Student: The target is the beta-ketoacyl-[acyl-carrier-protein] synthase III N-terminal domain-containing protein from Actinomycetes.

Target sequence: MTMATVITSTALSPADESGSAIGYAASAGSVCLAQAGLTAADVDVLINVGVYRDSNISEPSVAALIQKRIGINLEYLHDPDRRAAFSFDLMNGACGVLNAVQAAGALLATGSARRVLVVSADTHPSMDPSKAGTAGFPYASTGAALLLERTDDARGFGRVYHRSAPGTHGVNGYLPLDEAGSEGRNTVVVDCDGGVLERMLDLAVESVRGCLAAEDGTDTEGAAAFLDRTLLITSQPAPDFPAQLAKRLGVASDAAVTVEGVQGDPHTSALAYGFRQAQDAGRLTGFDRILFLAVGAGLSSAASLYRLADDSEGAAC

Starting binder: MDETDIEDKMFYELGKIIKEILKDDDLTVKEAMKKMKPLADRYKDPMIYQILYSFVSHFLFIRRH

A model of the two together, with the target as the first chain:
């Protein structure tokens, strides 16, 4: 393993009156590139992990709509290698962003891409912002982007570990055709059974412990001691979920990021929001690593350790 | 092979196929789907099916000319 996948830029899109997930993802993607001193022409692959969007549109793919809105692909003719830019959807609820890290890692390692832009957004399909973060649609209106690149130093994502709880469900999104009336494609119902948050928390704990066991197997310190130098950035299906997870893991609540400034579950954007907000607040300083933890419908969970700058390579790194 | 190992192998194979597709400006959607079919048949994973649909969208909606 001589190469790692690192986050080189991030951006969050504020919700606006449009309620357009495609717009939010495209705005975040464009800002993310500009902050890195890049343009749409510098992106080889765009991966959309956002799920809930404008009018439940499914044709064309959401990634293609976002790609076109940003202008990726229009610049490929100026690439001296003449490589076509490409986009695809990789939807796996709250976990999709970590699946995108896996896919980006492979694309970067094989040389298929130099730069991968991951975008996420969720909005109520009606595009009415007042319906987000409600009992019928618990997800916040969000938009985010992560720019992923290859590095040959010790920073970045480790292996992504998955865990599932098959046969246990509690989150269903569907179009209630018998109740839809004149709303048509502009509605959705997300049903959550009682107890689903506790089951998500149980699965998240299992996922974290599995990740730590696989990564920390050569360390003589216990899991709690290892977590002392680790910042938790997690899914947020409820406002106190990060704190509840920290409590279960025996770490201080201030070592877990709570996403602020959103109404509802930041869902597919939760990890990006947590990372950017922690970065902006100066909270990455003082930690060796981040534990990214996603959990959601399936139920499924994914976890990955992200290594911040490694002093073992000396000060020049 | 656990879920993590299977997904890692699947995405590695995907990366190699995407590299082949991106190198060929004249590749048709039919030719791209033919390259993807063995991966889809082997893994039968919903994420691969999403990527297949995205190839169709890419060639029909973005279309490089």
């Amino acid at each position: 393993m001589t190469m790692a996948t690192v986050i080189t830029s991030t951006a969050l899109s504020p919700a606006d009156e449009s309620g357009s997930a495609i717009g939010y993802a495209a705005s975040a993607g464009s800002v993310c590139l500009a902050q890195a001193g890049l343009t749409a022409a510098d992106v080889d692959v765009l991966i959309n992990v956002g799920v809930y969007r404008d009018s439940n549109i499914s044709e064309p793919s959401v990634a293609a709509l976002i790609q076109k809105r940003i202008g990726i692909n229009l610049e490929y003719l100026h690439d001296p290698d003449r490589r076509a830019a490409f986009s695809f959807d990789l939807m796996n609820g709250a976990c999709g962003v970590l699946n995108a890290v896996q896919a980006a890692g492979a694309l970067l390692a094989t040389g298929s891409a130099r730069r991968v832009l991951v975008v996420s957004a969720d909005t109520h399909p009606s595009m009415d912002p007042s319906k987000a973060g409600t009992a019928g649609f618990p997800y916040a209106s969000t938009g985010a982007a992560l720019l992923l690149e290859r590095t040959d130093d010790a920073r970045g994502f480790g292996r992504v570990y998955h865990r599932s709880a098959p046969g246990t469900h509690g989150v269903n999104g569907y179009l209630p055709l018998d109740e839809a009336g004149s709303e048509g494609r502009n509605t959705v119902v997300v049903d959550c059974d009682g107890g689903v948050l506790e089951r998500m928390l149980d699965l998240a704990v299992e996922s974290v412990r599995g990740c730590l066991a696989a990564e920390d197997g050569t360390d003589t310190e216990g899991a709690a001691a290892f977590l002392d130098r680790t910042l938790l950035i997690t899914s947020q299906p409820a406002p106190d979920f990060p704190a509840q997870l920290a409590k279960r893991l025996g770490v201080a609540s201030d070592a877990a990021v709570t996403v602020e400034g959103v109404q509802g579950d930041p869902h597919t954007s939760a990890l990006a929001y947590g990372f950017r907000q922690a970065q902006d607040a100066g909270r990455l300083t003082g930690f060796d690593r981040i534990l990214f933890l996603a959990v959601g419908a399936g139920l499924s969970s994914a976890a990955s350790l992200y290594r911040l700058a490694d002093d073992s390579e000396g000060a020049a790194c | 092979m656990d879920e993590t190992d299977i997904e890692d192998k699947m995405f590695y194979e995907l990366g190699k196929i995407i590299k082949e597709i991106l190198k060929d400006d004249d590749l048709t959607v039919k030719e791209a789907m033919k390259k993807m079919k063995p991966l889809a048949d082997r893994y039968k994973d919903p994420m691969i099916y999403q990527i297949l649909y995205s190839f169709v969208s890419h060639f029909l909606f973005i279309r490089r000319h």

Tutor: Every structure and outcome here comes from comparing computer predictions, not from measurement.

Student: Does histidine in place of the binder's Phe11 undermine what the starting design does well?

Tutor: Yes, predicted binding weakens, so Phe11 stays. From helix 1, it lies against the target's Leu90, Gln102 and Ala103. Histidine keeps only Gln102, suggesting that its smaller, more polar ring suits this largely hydrophobic patch less well.

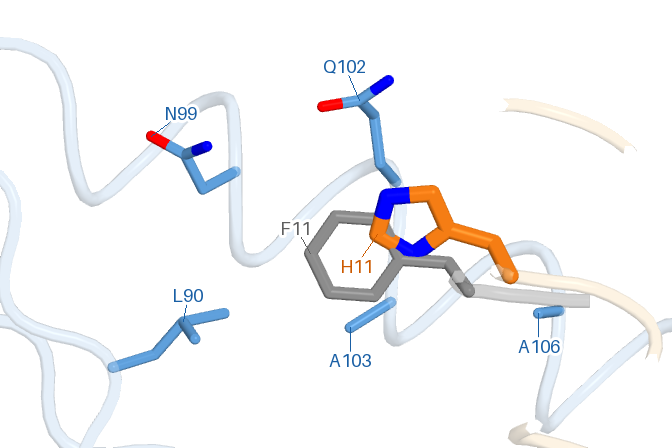
Histidine in place of Phe11 near Leu90, Gln102 and Ala103, with the old side chain gray, the new one orange and target residues blue. These views use one predicted model apiece and draw its polar contacts as dashes; some don't hold up in repeat predictions, and the text doesn't count them.

Student: How does serine in place of Ile62, in helix 3, alter recognition of the target?

Tutor: Predicted recognition worsens, and isoleucine stays. It rests against the target's Ala64, Gln67 and Lys68, whereas serine reaches only Leu74. Small, polar serine probably covers too little of that surface.

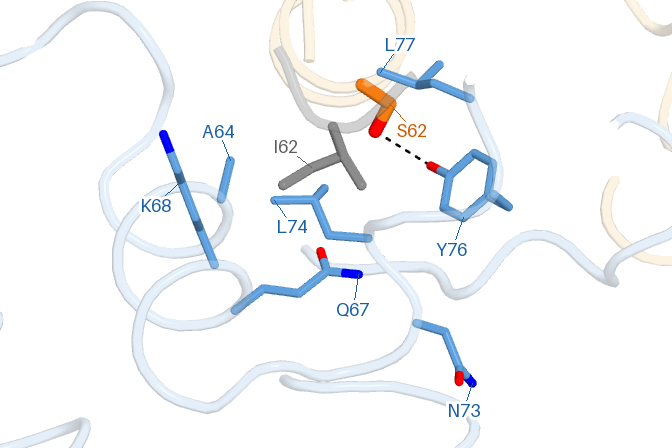
Serine in place of Ile62, near the target's Ala64, Gln67, Lys68 and Leu74.

Student: Would aspartate in place of Lys23, in helix 1, raise or lower binding?

Tutor: Raise it, the prediction says, making this the current lead. Lysine has no steady contact, while aspartate grazes the target's Arg83. A negative charge plausibly suits that positive neighbour better, although the binder's Lys19 loses a backbone hydrogen bond to the target.

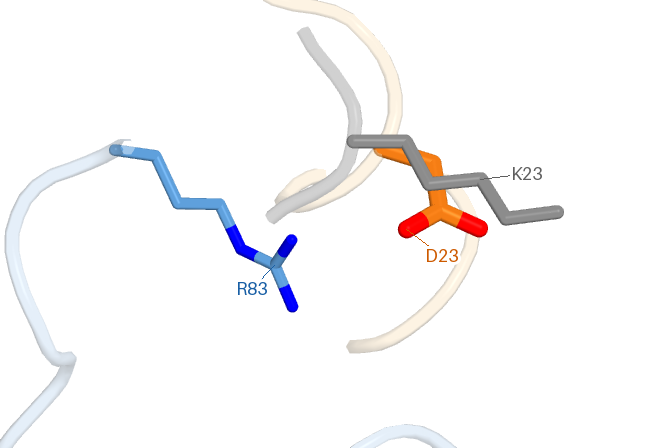
Aspartate in place of Lys23, near the target's Arg83.

Student: Do tyrosine in place of Asp5, arginine in place of Lys16, serine in place of Gln50 and phenylalanine in place of Ile51 together undermine the current lead?

Tutor: Yes, severely in the prediction, and all are dropped. Beforehand, Asp5 forms a salt bridge with the target's Arg159, Lys16 brushes Thr110, Gln50 hydrogen-bonds to Met91's backbone, and Ile51 meets Phe88 and Leu90. Afterwards, the binder cannot be placed reliably, and no single replacement can be blamed.

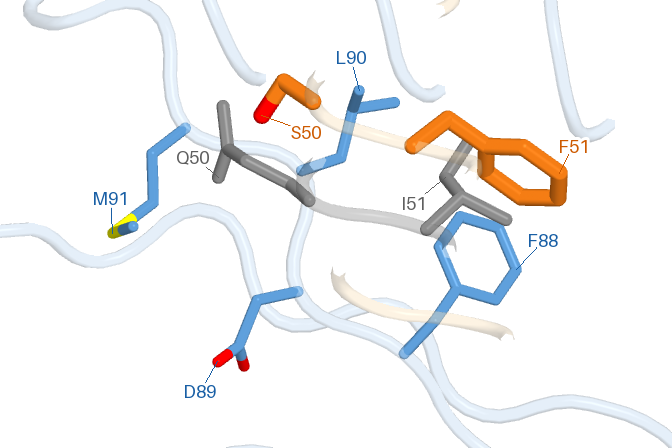
Phenylalanine in place of Ile51 and serine in place of Gln50, near the target's Phe88, Leu90 and Met91.

Student: What does alanine in place of Gly15 do to recognition?

Tutor: Modelled recognition improves, and alanine joins the current lead. It keeps glycine's backbone hydrogen bond to the target's Ser112 and adds packing against Ala106, Leu107 and Thr110. Its methyl group probably fills a small gap, and may also steady helix 1.

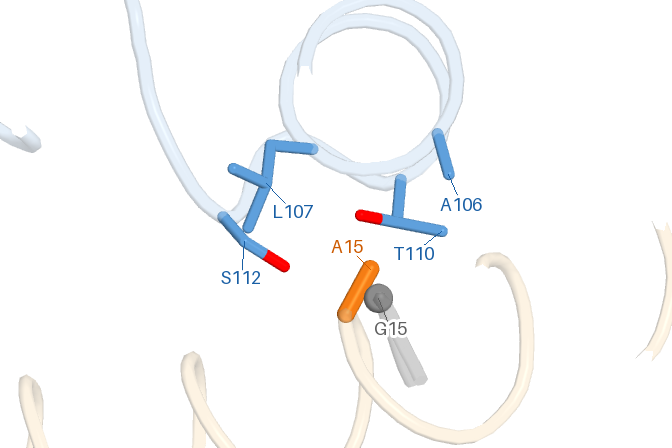
Alanine in place of Gly15, near the target's Ala106, Leu107, Thr110 and Ser112.

Student: Should valine in place of Ile51, in helix 3, raise or lower binding?

Tutor: Neither; predicted binding is about level, so this step is not kept. Both branched, hydrophobic side chains touch the target's Phe88, and valine trades Leu90 for Phe86, apparently an even exchange.

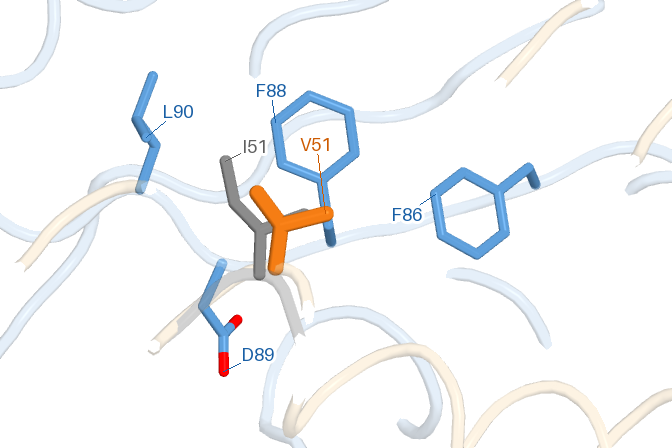
Valine in place of Ile51, near the target's Phe86, Phe88 and Leu90.

Student: Do lysine in place of Glu3, glutamate in place of Asp5, leucine in place of Met47 and valine in place of Ile51 set the current lead back?

Tutor: No, they are predicted to build on it, and all carry forward. Position 3 still skims the target's His162, position 5 loses its Arg159 salt bridge, Leu47 preserves methionine's contacts with Leu90 and Asn99, and Val51 retains only Phe88. The binder's Arg63 gains a hydrogen bond to the target's Tyr76, but these contacts do not clearly explain the gain.

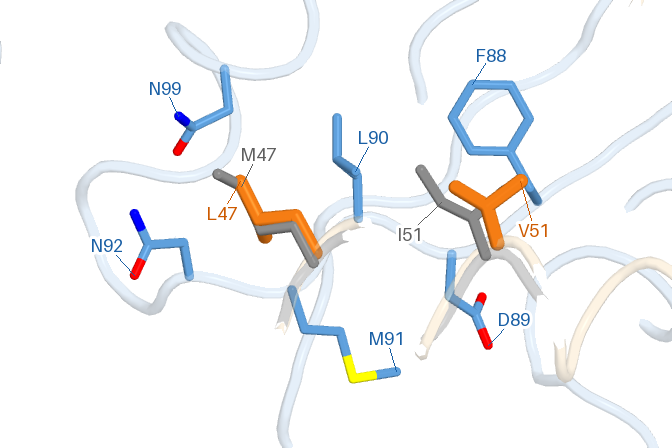
Leucine in place of Met47 and valine in place of Ile51, near the target's Phe88, Leu90 and Asn99.

Student: How does tyrosine in place of Leu22, in helix 1, affect recognition?

Tutor: Computed recognition worsens, so leucine remains. Leucine touches the target's Ala84 and Phe86. Tyrosine shifts to Ala85 and Phe86, even hydrogen-bonding to the latter's backbone, but the binder's Glu7 and Phe61 each lose a contact. Perhaps the rigid ring disturbs the wider fit.

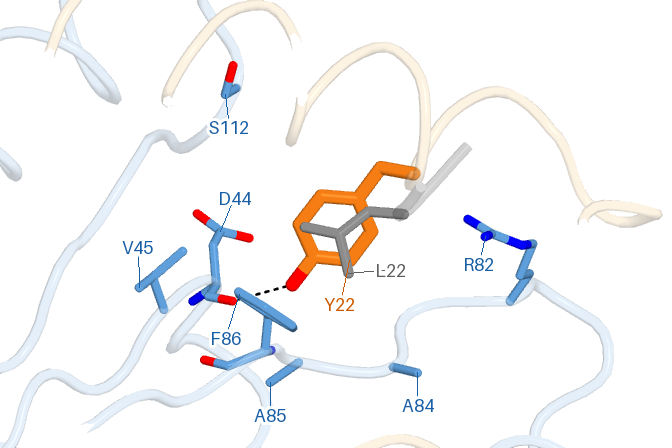
Tyrosine in place of Leu22, near the target's Ala84, Ala85 and Phe86.

Student: Would lysine in place of Glu5 strengthen or weaken binding?

Tutor: Neither, most likely; predicted binding holds, and glutamate stays. Both only graze the target's Arg159 from helix 1, which may be why reversing the charge matters so little.

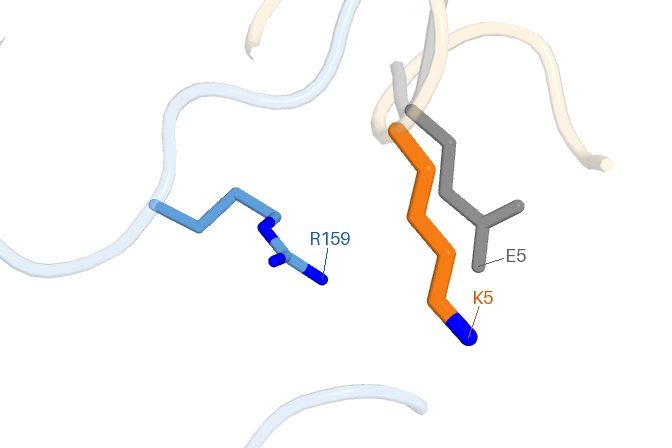
Lysine in place of Glu5, near the target's Arg159.

Student: Does valine in place of Gln50, in helix 3, undermine the current lead?

Tutor: Yes, expected binding falls, and glutamine is retained. It lies along the target's Asp89, Leu90 and Met91 and hydrogen-bonds to Met91's backbone. Valine, shorter and lacking an amide, loses that bond and the Leu90 contact, a likely cause.

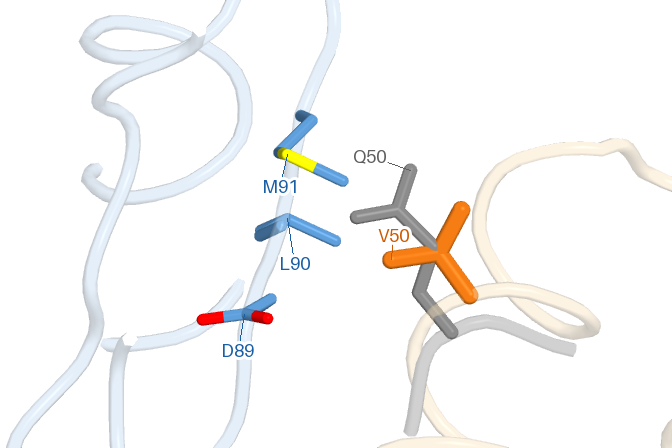
Valine in place of Gln50, near the target's Asp89, Leu90 and Met91.

Student: How do valine in place of Ala40, glycine in place of Tyr53 and valine in place of Phe55 alter recognition?

Tutor: Predicted recognition improves, and the current lead takes all three. Position 40, in helix 2, has no lasting target contact either way. In helix 3, Val55 touches the target's Phe86 as phenylalanine does, while Gly53 gives up tyrosine's packing on Ser61 and hydrogen bond to Ser58's backbone. The contacts leave this gain unexplained.

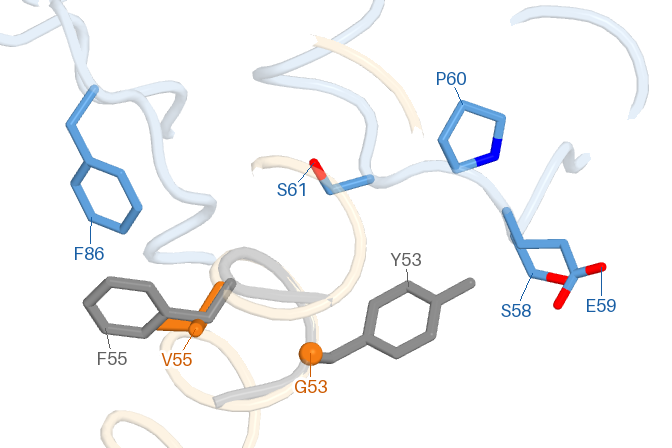
Glycine in place of Tyr53 and valine in place of Phe55, near the target's Ser58, Ser61 and Phe86.

Student: Would asparagine in place of Ser54, threonine in place of Val55 and lysine in place of Arg63 raise or lower binding?

Tutor: Lower it sharply, by prediction, so none is kept. Asn54 retains serine's Phe88 contact and bond to the target's Asp89 backbone while also meeting Ser61 and Asp89. Polar Thr55 nearly loses Phe86, and Lys63 bonds to the target's Tyr76 through its backbone rather than its side chain. Crowding or weaker hydrophobic packing could contribute, but this step cannot separate them.

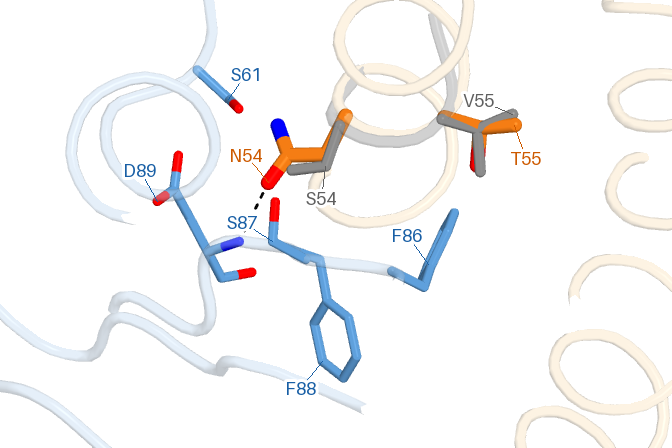
Asparagine in place of Ser54 and threonine in place of Val55, near the target's Phe86, Phe88 and Asp89.

Student: Do leucine in place of Glu7, leucine in place of Lys16, methionine in place of Leu22 and tyrosine in place of Phe61 undercut the current lead?

Tutor: No, they build on it in the prediction and all carry forward. Leu7 packs against the target's His162 instead of hydrogen-bonding, and Leu16 settles on Thr110 where lysine merely brushes Ser112. Flexible Met22 keeps Phe86 and exchanges Ala84 and Ala85 for Asp44, Val45 and Arg83. Tyr61 keeps Pro60 but loses Ala64, Leu65 and Lys68. Added packing along helix 1 may outweigh that loss, though no replacement is isolated.

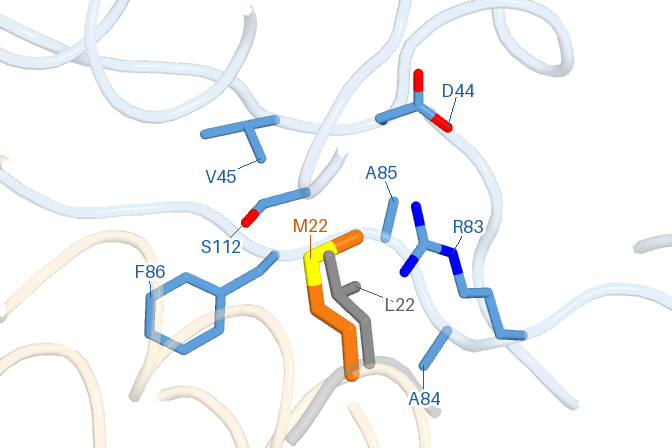
Methionine in place of Leu22, near the target's Asp44, Val45, Arg83 and Phe86.

Student: How do phenylalanine in place of Leu7, tyrosine in place of Phe11 and isoleucine in place of Leu47 change recognition?

Tutor: Modelled recognition is essentially unchanged, and the current lead stands. Phe7 still meets the target's His162. Tyr11 keeps Gln102 and Ala103, loses Leu90 and hydrogen-bonds to Asn99, while Ile47 keeps Leu90 but loses Asn99. Gains and losses may cancel.

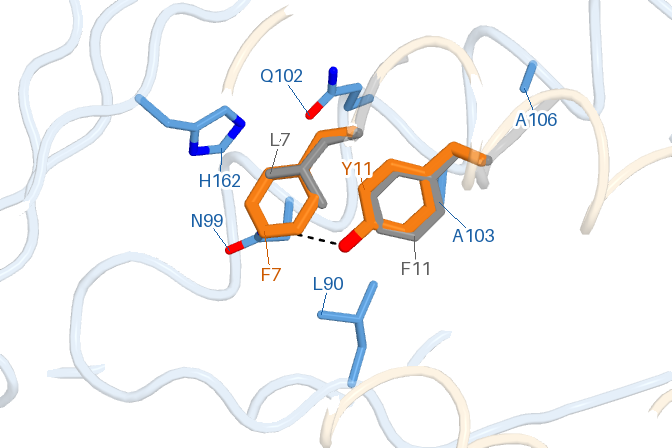
Tyrosine in place of Phe11 and phenylalanine in place of Leu7, near the target's Leu90, Asn99, Gln102 and His162.

Student: Would leucine in place of Val55 raise or lower binding?

Tutor: Neither is expected, so valine stays. Both rest against the target's Phe86, suggesting that this position accepts hydrophobic side chains of different sizes.

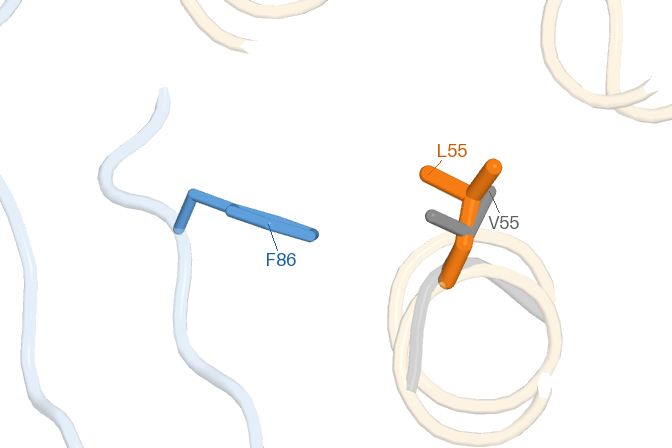
Leucine in place of Val55, near the target's Phe86.

Student: Does serine in place of Thr4, in helix 1, undermine the current lead?

Tutor: No, it is predicted to keep pace, and threonine stays. Both touch the target's Tyr161 and hydrogen-bond to His162's backbone, so the shared hydroxyl probably matters most. Serine trades packing on Arg159 for a bond to Val160's backbone.

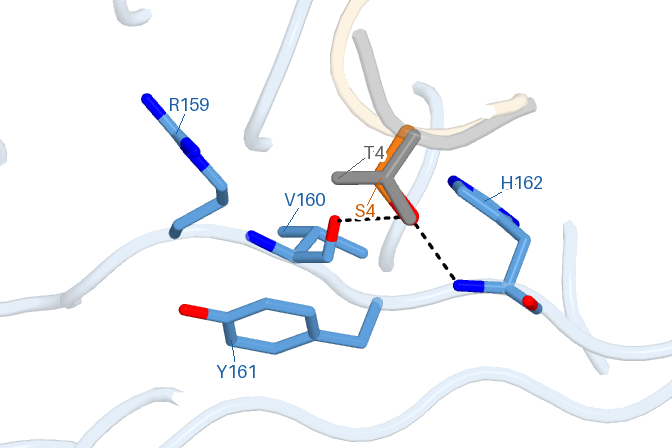
Serine in place of Thr4, near the target's Arg159, Val160, Tyr161 and His162.

Student: Which design is best overall?

Tutor: The current lead, from the step introducing Met22, with predicted binding far better than the starting design's: MDKTEILDKMFYELALIIKEIMDDDDLTVKEAMKKMKPLVDRYKDPLIYQVLGSVVSHFLYIRRH

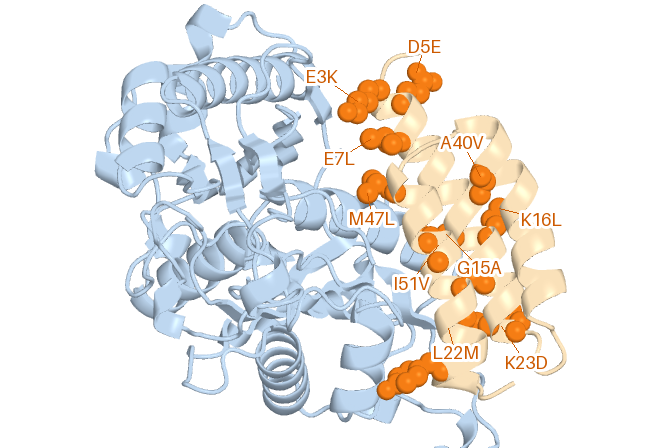
The final complex, with the target pale blue, the binder pale orange and side chains that differ from the start as orange spheres.

Student: What does this target want from a binder?

Tutor: The predictions favor hydrophobic packing from helices 1 and 3. That means Phe11 against the target's Leu90 and Ala103, small Ala15 against Ala106 and Leu107, and Ile62 against Ala64 and Gln67. Around the target's Phe86 and Phe88, they favor nonpolar side chains such as the binder's Ile18, Met22, Val51 and Val55.

Among polar residues, they favor Gln50 bonding to the target's Met91 backbone, a small hydroxyl at position 4 and aspartate at 23, which ends in a salt bridge with Arg83. The binder's Asp8 pairs with the target's Arg159, and Ser54 and Ser57 bond to its backbone, though none is varied alone.

They disfavor histidine at 11, tyrosine at 22, valine at 50 and serine at 62, and warn against the combination of Asn54, Thr55 and Lys63, or of Tyr5, Arg16, Ser50 and Phe51.